# Nanobody mutations against a DUF1579 domain-containing protein

The target is a DUF1579 domain-containing protein from Chitinophaga lutea.

Target sequence: MAHMPMAAEWFRFIFTAYSISSHMQRNPALETLVGTWRTTGQLVADPSRQLEGTDSYEWYEGSSLLLHRIAVTMGTEPVIGLEIISYDEELRHFSMHHFDAAGRLQVSAGSFHDNAWTFTSASERGIFTFSSNAQVLSGTWEKLSDNNKWEPWLAVRLEKQ

Starting nanobody, numbered sequentially along the chain: QVQLQESGGGLVMTGGSLRLSCAVSGRISYLFGLAWFRQAPGKEREFVSGMRVFTEGTYSADSVKDRFTISRDKTKNTVYLQMNSLKPEDTAVYYCAARRLGVGDDSDGPENYDYWGQGTQVTVSS

Predicted complex (target, then binder):
């Protein structure tokens, strides 16, 4: 590399300033999720309808972003998803952006307290509690019905691998 | 974050009608609910009518459920309160409010709402 152009120097400066800003501290609550989990579950209304698969959480490179991969099967139907999780300092909640297999986005807010995660979207919510040894995370998803009532629909259990 | 701006208040005779508007702007993707509250002099702020953003289901306090209707125009990001058959006891400052995903409990108390407008006065004369 003989000589750097002026545009490259400006780009490096802007990148450095942005990188310092984007290397905010990782929120330690997210560390409770890190790892690979064996997932099982069943429909509340029909427990013979079961799901099985994996959920994995990992920090994306050296960033404060947590990458969540969902790969489960309900009966014979695969359900995959990709979720990006971060802490929003302004809103003071965990920001969750979930993309399904078709690329459809669902936005959720998360909170952690009393050894439990609460996840809430506009149409679904769930409270998931850790076992005493933190090797199991379990809870029940609820759907918001046409009558504006939260109805349990999917019970889930994650076991750390 | 989220800004709420009410308009449409004023003086109206008993039996009359009035429509309030609330412009909603900012980071609205994390909103769960929108509502109208009111506060008469010397009283606590009370829930009037609300809606869930996703289902658009609406609900109103018993005292107004037959006379007031909340609605929303998504293309203009505007929430409305249509008030019919107005009574002197409806006289109050009316506030537009919004609540975020996962904040508060399932009740309609004002403590569960994160964002508030400045209010608009409604006066119903006999």
């Amino acid at each position: 590399m003989a000589h750097m152009p002026m545009a490259a120097e400006w780009f490096r400066f802007i990148f450095t300033a942005y990188s310092i800003s984007s290397h905010m501290q990782r929120n330690p609550a997210l560390e409770t999720l890190v790892g690979t989990w064996r997932t099982t579950g069943q429909l509340v209304a029909d427990p013979s309808r079961q799901l099985e698969g994996t959920d994995s959480y990992e920090w994306y490179e050296g960033s404060s972003l947590l990458l969540h991969r969902i790969a489960v099967t309900m009966g014979t139907e695969p359900v995959i998803g990709l979720e990006i999780i971060s802490y929003d300092e302004e809103l003071r909640h965990f920001s969750m952006h979930h993309f399904d297999a078709a690329g459809r986005l669902q936005v959720s807010a998360g909170s952690f307290h009393d050894n439990a995660w609460t996840f809430t979207s506009a149409s679904e919510r769930g409270i998931f509690t850790f076992s005493s040894n933190a090797q199991v995370l379990s809870g029940t998803w609820e759907k918001l019905s046409d009558n504006n009532k939260w109805e349990p629909w999917l019970a889930v259990r994650l076991e750390k691998q | 974050q989220v800004q709420l701006q009410e308009s449409g208040g004023g003086l109206v005779m008993t039996g009359g009608s009035l429509r309030l508007s609330c412009a909603v702007s900012g980071r609205i993707s994390y909103l769960f609910g929108l509502a109208w509250f009111r506060q008469a002099p010397g009283k606590e702020r009370e829930f009037v009518s609300g809606m869930r953003v996703f289902t658009e289901g609406t609900y109103s306090a018993d005292s107004v459920k037959d006379r007031f209707t909340i609605s929303r125009d998504k293309t203009k990001n505007t929430v409305y309160l249509q008030m019919n058959s107005l009574k002197p006891e409806d006289t109050a400052v009316y506030y537009c409010a919004a609540r975020r995903l996962g904040v508060g409990d399932d009740s309609d108390g004002p403590e569960n709402y994160d964002y508030w407008g400045q209010g608009t006065q409604v006066t119903v004369s006999s």

All structures and binding effects described here are computed, not measured.

## The charged contacts and CDR2

Trial 1, R27K/D106E, is expected to reduce affinity. In the starting binder, R27 of CDR1 forms salt bridges with target D88 and E90 and rests on L91, while D106 of CDR3 pairs with target R125. Both charges survive, yet the variant has no reliable pose, so side-chain shape may matter at either site.

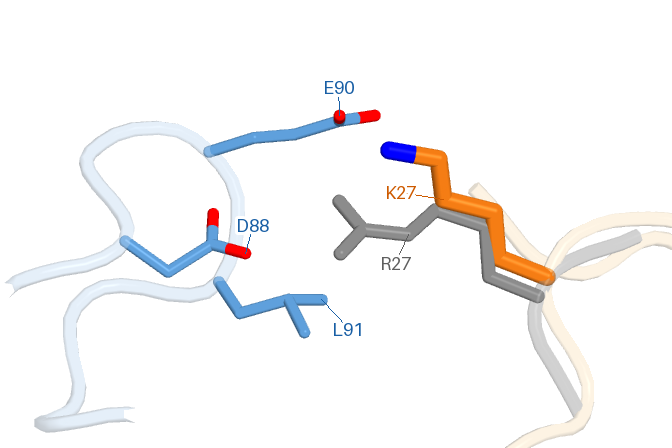
R27K is overlaid on the earlier pose beside target D88, E90 and L91, with the old side chain gray, the new one orange and target residues blue. The close-ups each come from a single predicted structure, whose polar contacts are dashed; the text goes by what most predictions agree on, which may be fewer bonds.

R52S/G57S, trial 2, is also expected to give a weaker binder. These CDR2 residues only graze target N148, so their contacts do little to explain why the variant cannot be placed with confidence.

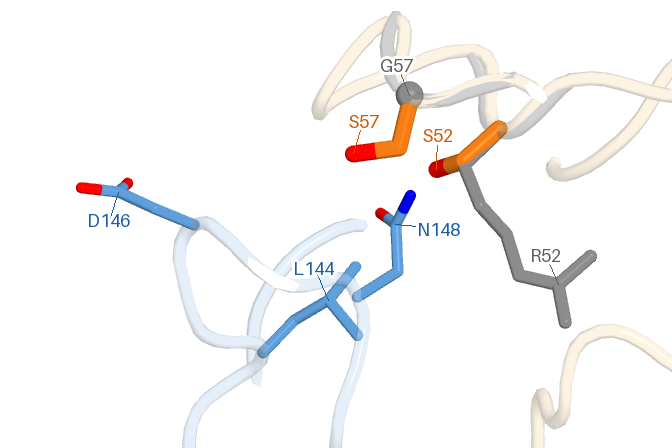
R52S/G57S is overlaid on the earlier pose near target L144, D146 and N148.

## CDR3 on the target's strands, and the W150 patch

In trial 3, L101I/V103L is expected to enhance affinity, and it becomes the parent sequence. Binder I101 keeps leucine's contacts with target S108, S121 and A122 and adds V107. Binder V103 had no stable partner, whereas the longer leucine reaches target H93, A109, G110 and S111. The extra packing plausibly outweighs losses elsewhere, including binder R100's hydrogen bond to the target L91 backbone.

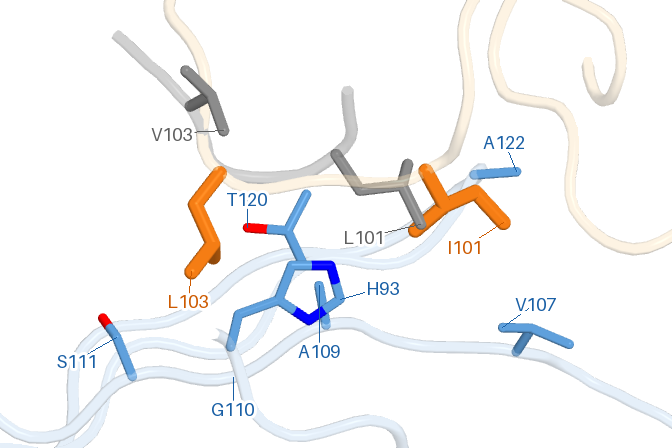
L101I/V103L is shown with target H93, V107, A109, G110, S111, T120 and A122.

Trial 4, F32P/Y59W, is far inferior by the score and yields no dependable pose. Binder F32 in CDR1 covers a hydrophobic patch of target A122, L144 and W150, while binder Y59 in CDR2 only brushes target N148. Proline probably gives up that packing and constrains the loop, though the bulky tryptophan may contribute.

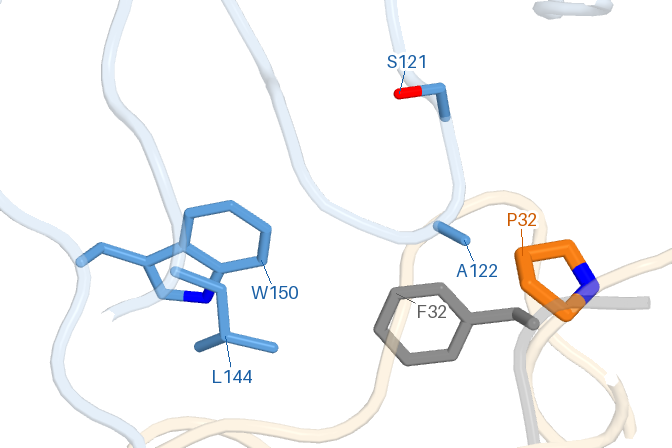
F32P is shown with target S121, A122, L144 and W150.

A much weaker binder is also expected from G102P/L103M in trial 5, again without a credible pose. Binder G102 lies lightly against target A109 and T120, next to the packed L103. Proline may forbid a CDR3 conformation that glycine allows, but its effect cannot be separated from methionine's.

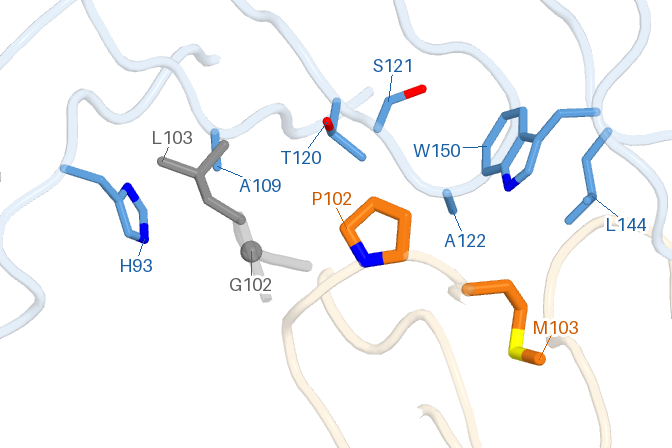
G102P/L103M is overlaid on the earlier pose near target H93, A109, T120, A122 and W150.

Trial 6, F32L/R52Y, is expected to be a stronger binder, and both mutations are carried forward. Binder L32 retains target A122 and W150 but releases L144. Binder R52 had come to lie on target L144, and tyrosine spans both L144 and N148. The two new side chains seem to share the patch well, with an uncharged ring over the target's leucine.

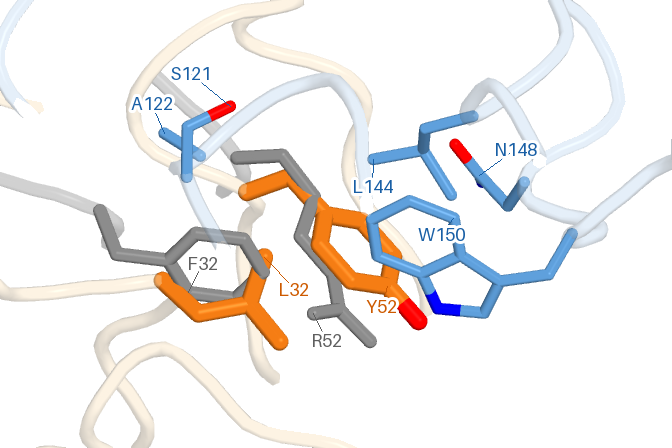
F32L/R52Y is shown with target A122, L144, N148 and W150.

I101L/D108E in trial 7 is superior by the score and becomes the parent sequence. The restored binder leucine touches target S108, T120, S121 and A122, dropping isoleucine's contact with A109. Binder position 108 has no lasting contact as either acid. Elsewhere, framework Q1 gains contacts with target E90 and L91, while binder G102 loses a backbone hydrogen bond to target R125. The local contacts do not explain the gain.

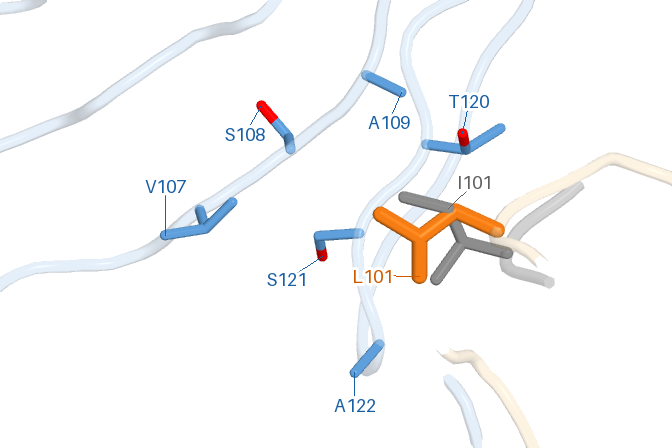
I101L is shown with target V107, S108, A109, T120, S121 and A122.

## CDR2 beside A122 and N148

Trial 8 introduces Y52R/F54I, which is expected to reduce affinity sharply. Binder R52 still lies on target L144 and hydrogen-bonds to N148, while binder I54 keeps only A122 of phenylalanine's two target partners, A122 and S123. Binder T55 leaves target L144, and T58 loses its backbone hydrogen bond to target N148. CDR2 appears less well seated, and new CDR3 backbone bonds to target R125 do not compensate.

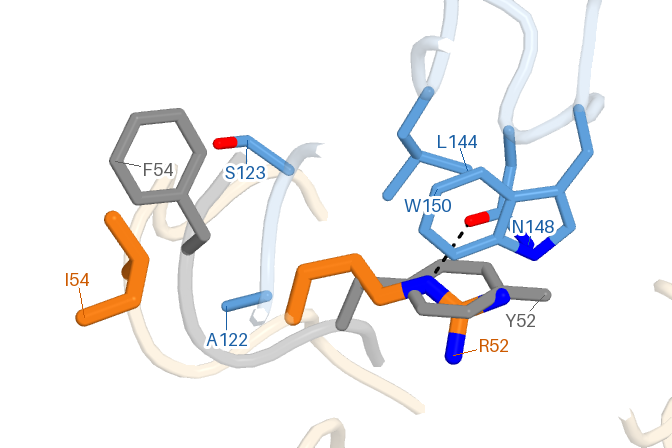
Y52R/F54I is shown with target A122, S123, L144, N148 and W150.

With S29G/Y52N, trial 9 is expected to bind far more weakly and has no trustworthy pose. Binder S29 in CDR1 scarcely meets target V107, so the likelier cause is replacing the ring over target L144 and N148 with a short polar group. Glycine could also loosen CDR1.

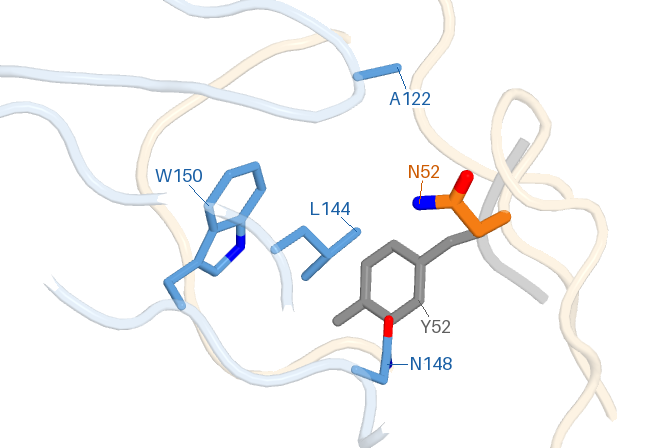
Y52N is shown with target A122, L144, N148 and W150.

## CDR3 around R125

Trial 10, Y59S/L103D, is far inferior by the score. In the parent sequence, binder L103 now occupies a different site, against target T118, T120, R125 and I127, with a backbone hydrogen bond to R125. Aspartate holds none of these contacts, despite the arginine's opposite charge, and binder D106 replaces D105 as that arginine's salt-bridge partner. Binder S59 loses only a marginal contact with target N148, so the missing hydrophobic packing is the likelier culprit.

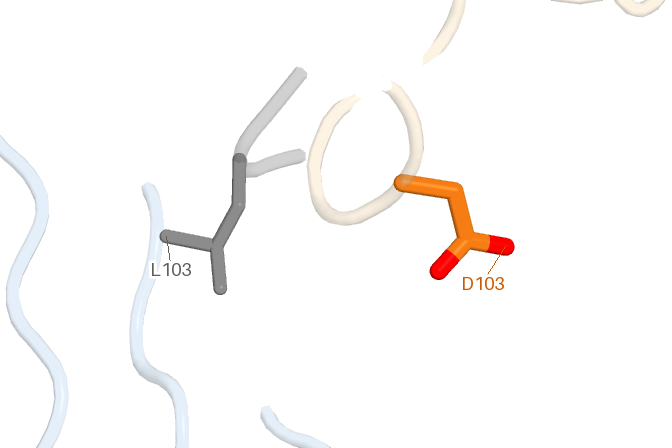
L103D is shown with the old binder overlaid on the new pose, with no target residue near enough to draw.

S29R/D105N in trial 11 leaves predicted affinity about the same and is not kept. Binder R29 leans on target V107 more than serine does, while binder N105 turns the salt bridge with target R125 into a hydrogen bond. Either both changes matter little or they cancel.

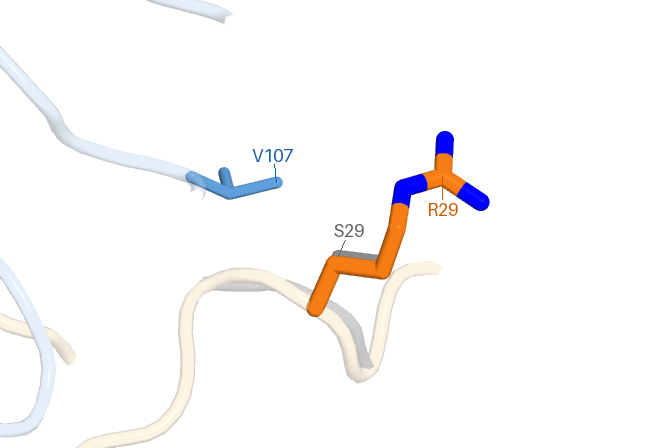
S29R is shown with target V107.

Trial 12, F54S/L103F, is about level by the score, so the parent sequence stands. Binder F103 covers leucine's site and adds target G126, though without the backbone bond to R125. Binder S54 keeps target A122 and S123 and hydrogen-bonds to the A122 backbone, suggesting that this position needs no ring.

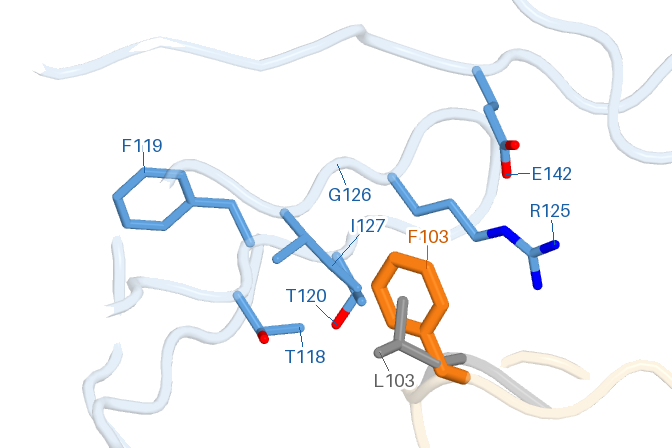
L103F is shown with target T118, T120, R125, G126 and I127.

## The CDR2 turn and neighboring CDR1

F54A/G109S, trial 13, is expected to enhance affinity and becomes the parent sequence. Alanine reaches target A122 and S123 just as phenylalanine does, so the ring may be surplus bulk. Binder position 109 in CDR3 makes no persistent contact before or after, but could influence the loop's shape. The contacts do not show which mutation helps.

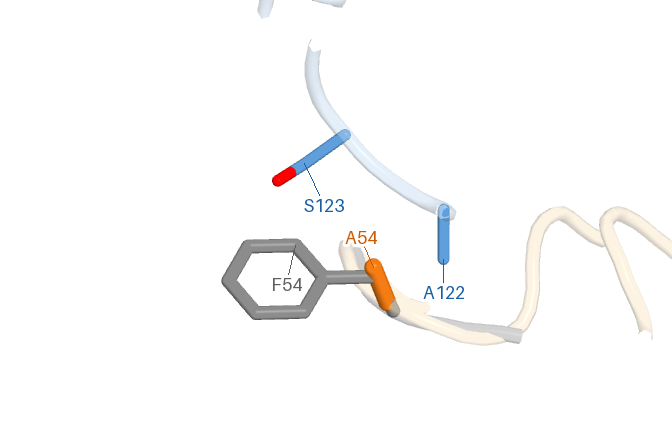
F54A is shown with target A122 and S123.

Trial 14, A54I/G57E, is expected to be a much weaker binder. As in trial 8, binder I54 misses target S123, perhaps because its branched side chain fits poorly. Where binder G57 only skimmed target N148, glutamate presses on N148 and D146, bringing two negative charges together. Binder T58 also loses its backbone bond to target N148.

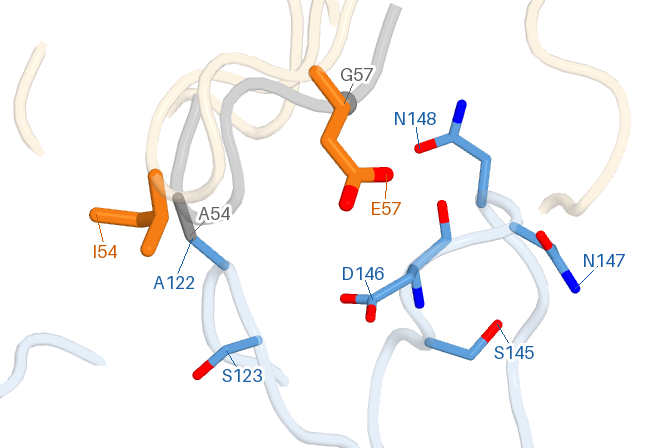
A54I/G57E is shown with target A122, S123, D146 and N148.

For S29V/G57Y in trial 15, a large drop in affinity is expected. Binder V29, like serine, hardly touches target V107. Binder Y57 lies along target D146, N147 and N148 and hydrogen-bonds to the D146 backbone, but the bond from binder T58 disappears, as does binder Q1's bond to target E90. The added contacts apparently come at the cost of the existing fit.

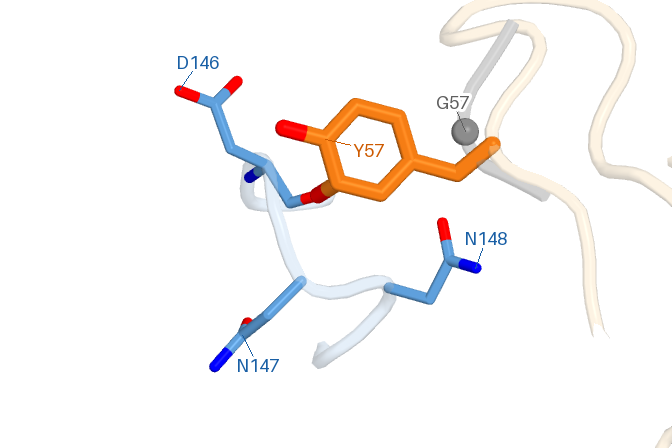
G57Y is shown with target D146, N147 and N148.

Trial 16, L32I/G57Y, is far inferior by the score. Binder I32 keeps target W150 but loses A122, and binder Y57 rests on target N148, again with the T58 bond gone. Every replacement of G57 comes with a second mutation, but the pattern suggests that this turn needs glycine's small size or flexibility.

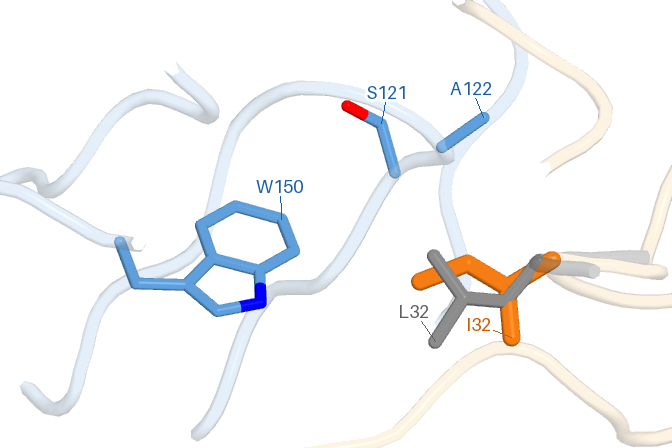
L32I is shown with target S121, A122 and W150.

## What the target wants

The best design comes from trial 13. It carries F32L/R52Y/F54A/V103L/D108E/G109S, has a confidently modelled interface and is expected to be a much stronger binder than the start.

Final sequence: QVQLQESGGGLVMTGGSLRLSCAVSGRISYLLGLAWFRQAPGKEREFVSGMYVATEGTYSADSVKDRFTISRDKTKNTVYLQMNSLKPEDTAVYYCAARRLGLGDDSESPENYDYWGQGTQVTVSS

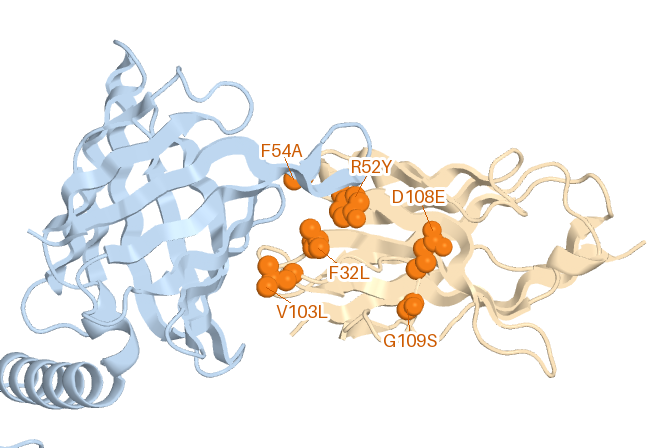
The final complex is shown with the target pale blue, the binder pale orange and side chains that differ from the start as orange spheres.

The predictions favor hydrophobic packing at the center: binder L32 on target A122 and W150, Y52 over target L144 and N148, and L101 across target S108, A109 and T120 to A122. Binder position 103 suits leucine, or possibly phenylalanine, against target T118, R125 and I127. A small residue suffices at binder position 54, and glycine at 57 appears to help T58 keep its backbone bond to target N148.

Around this core, the favored design keeps binder R27 paired with target D88 and E90, and Q1, Y30 and R100 gathered around target L91. Binder D105 pairs with target R125, although a neutral hydrogen bond may serve.

Since the mutations come in pairs, the cautions are inferences. The predictions disfavor proline at binder positions 32 and 102, isoleucine at 32 and 54, short polar residues at 52, aspartate at 103, and bulk or negative charge at 57.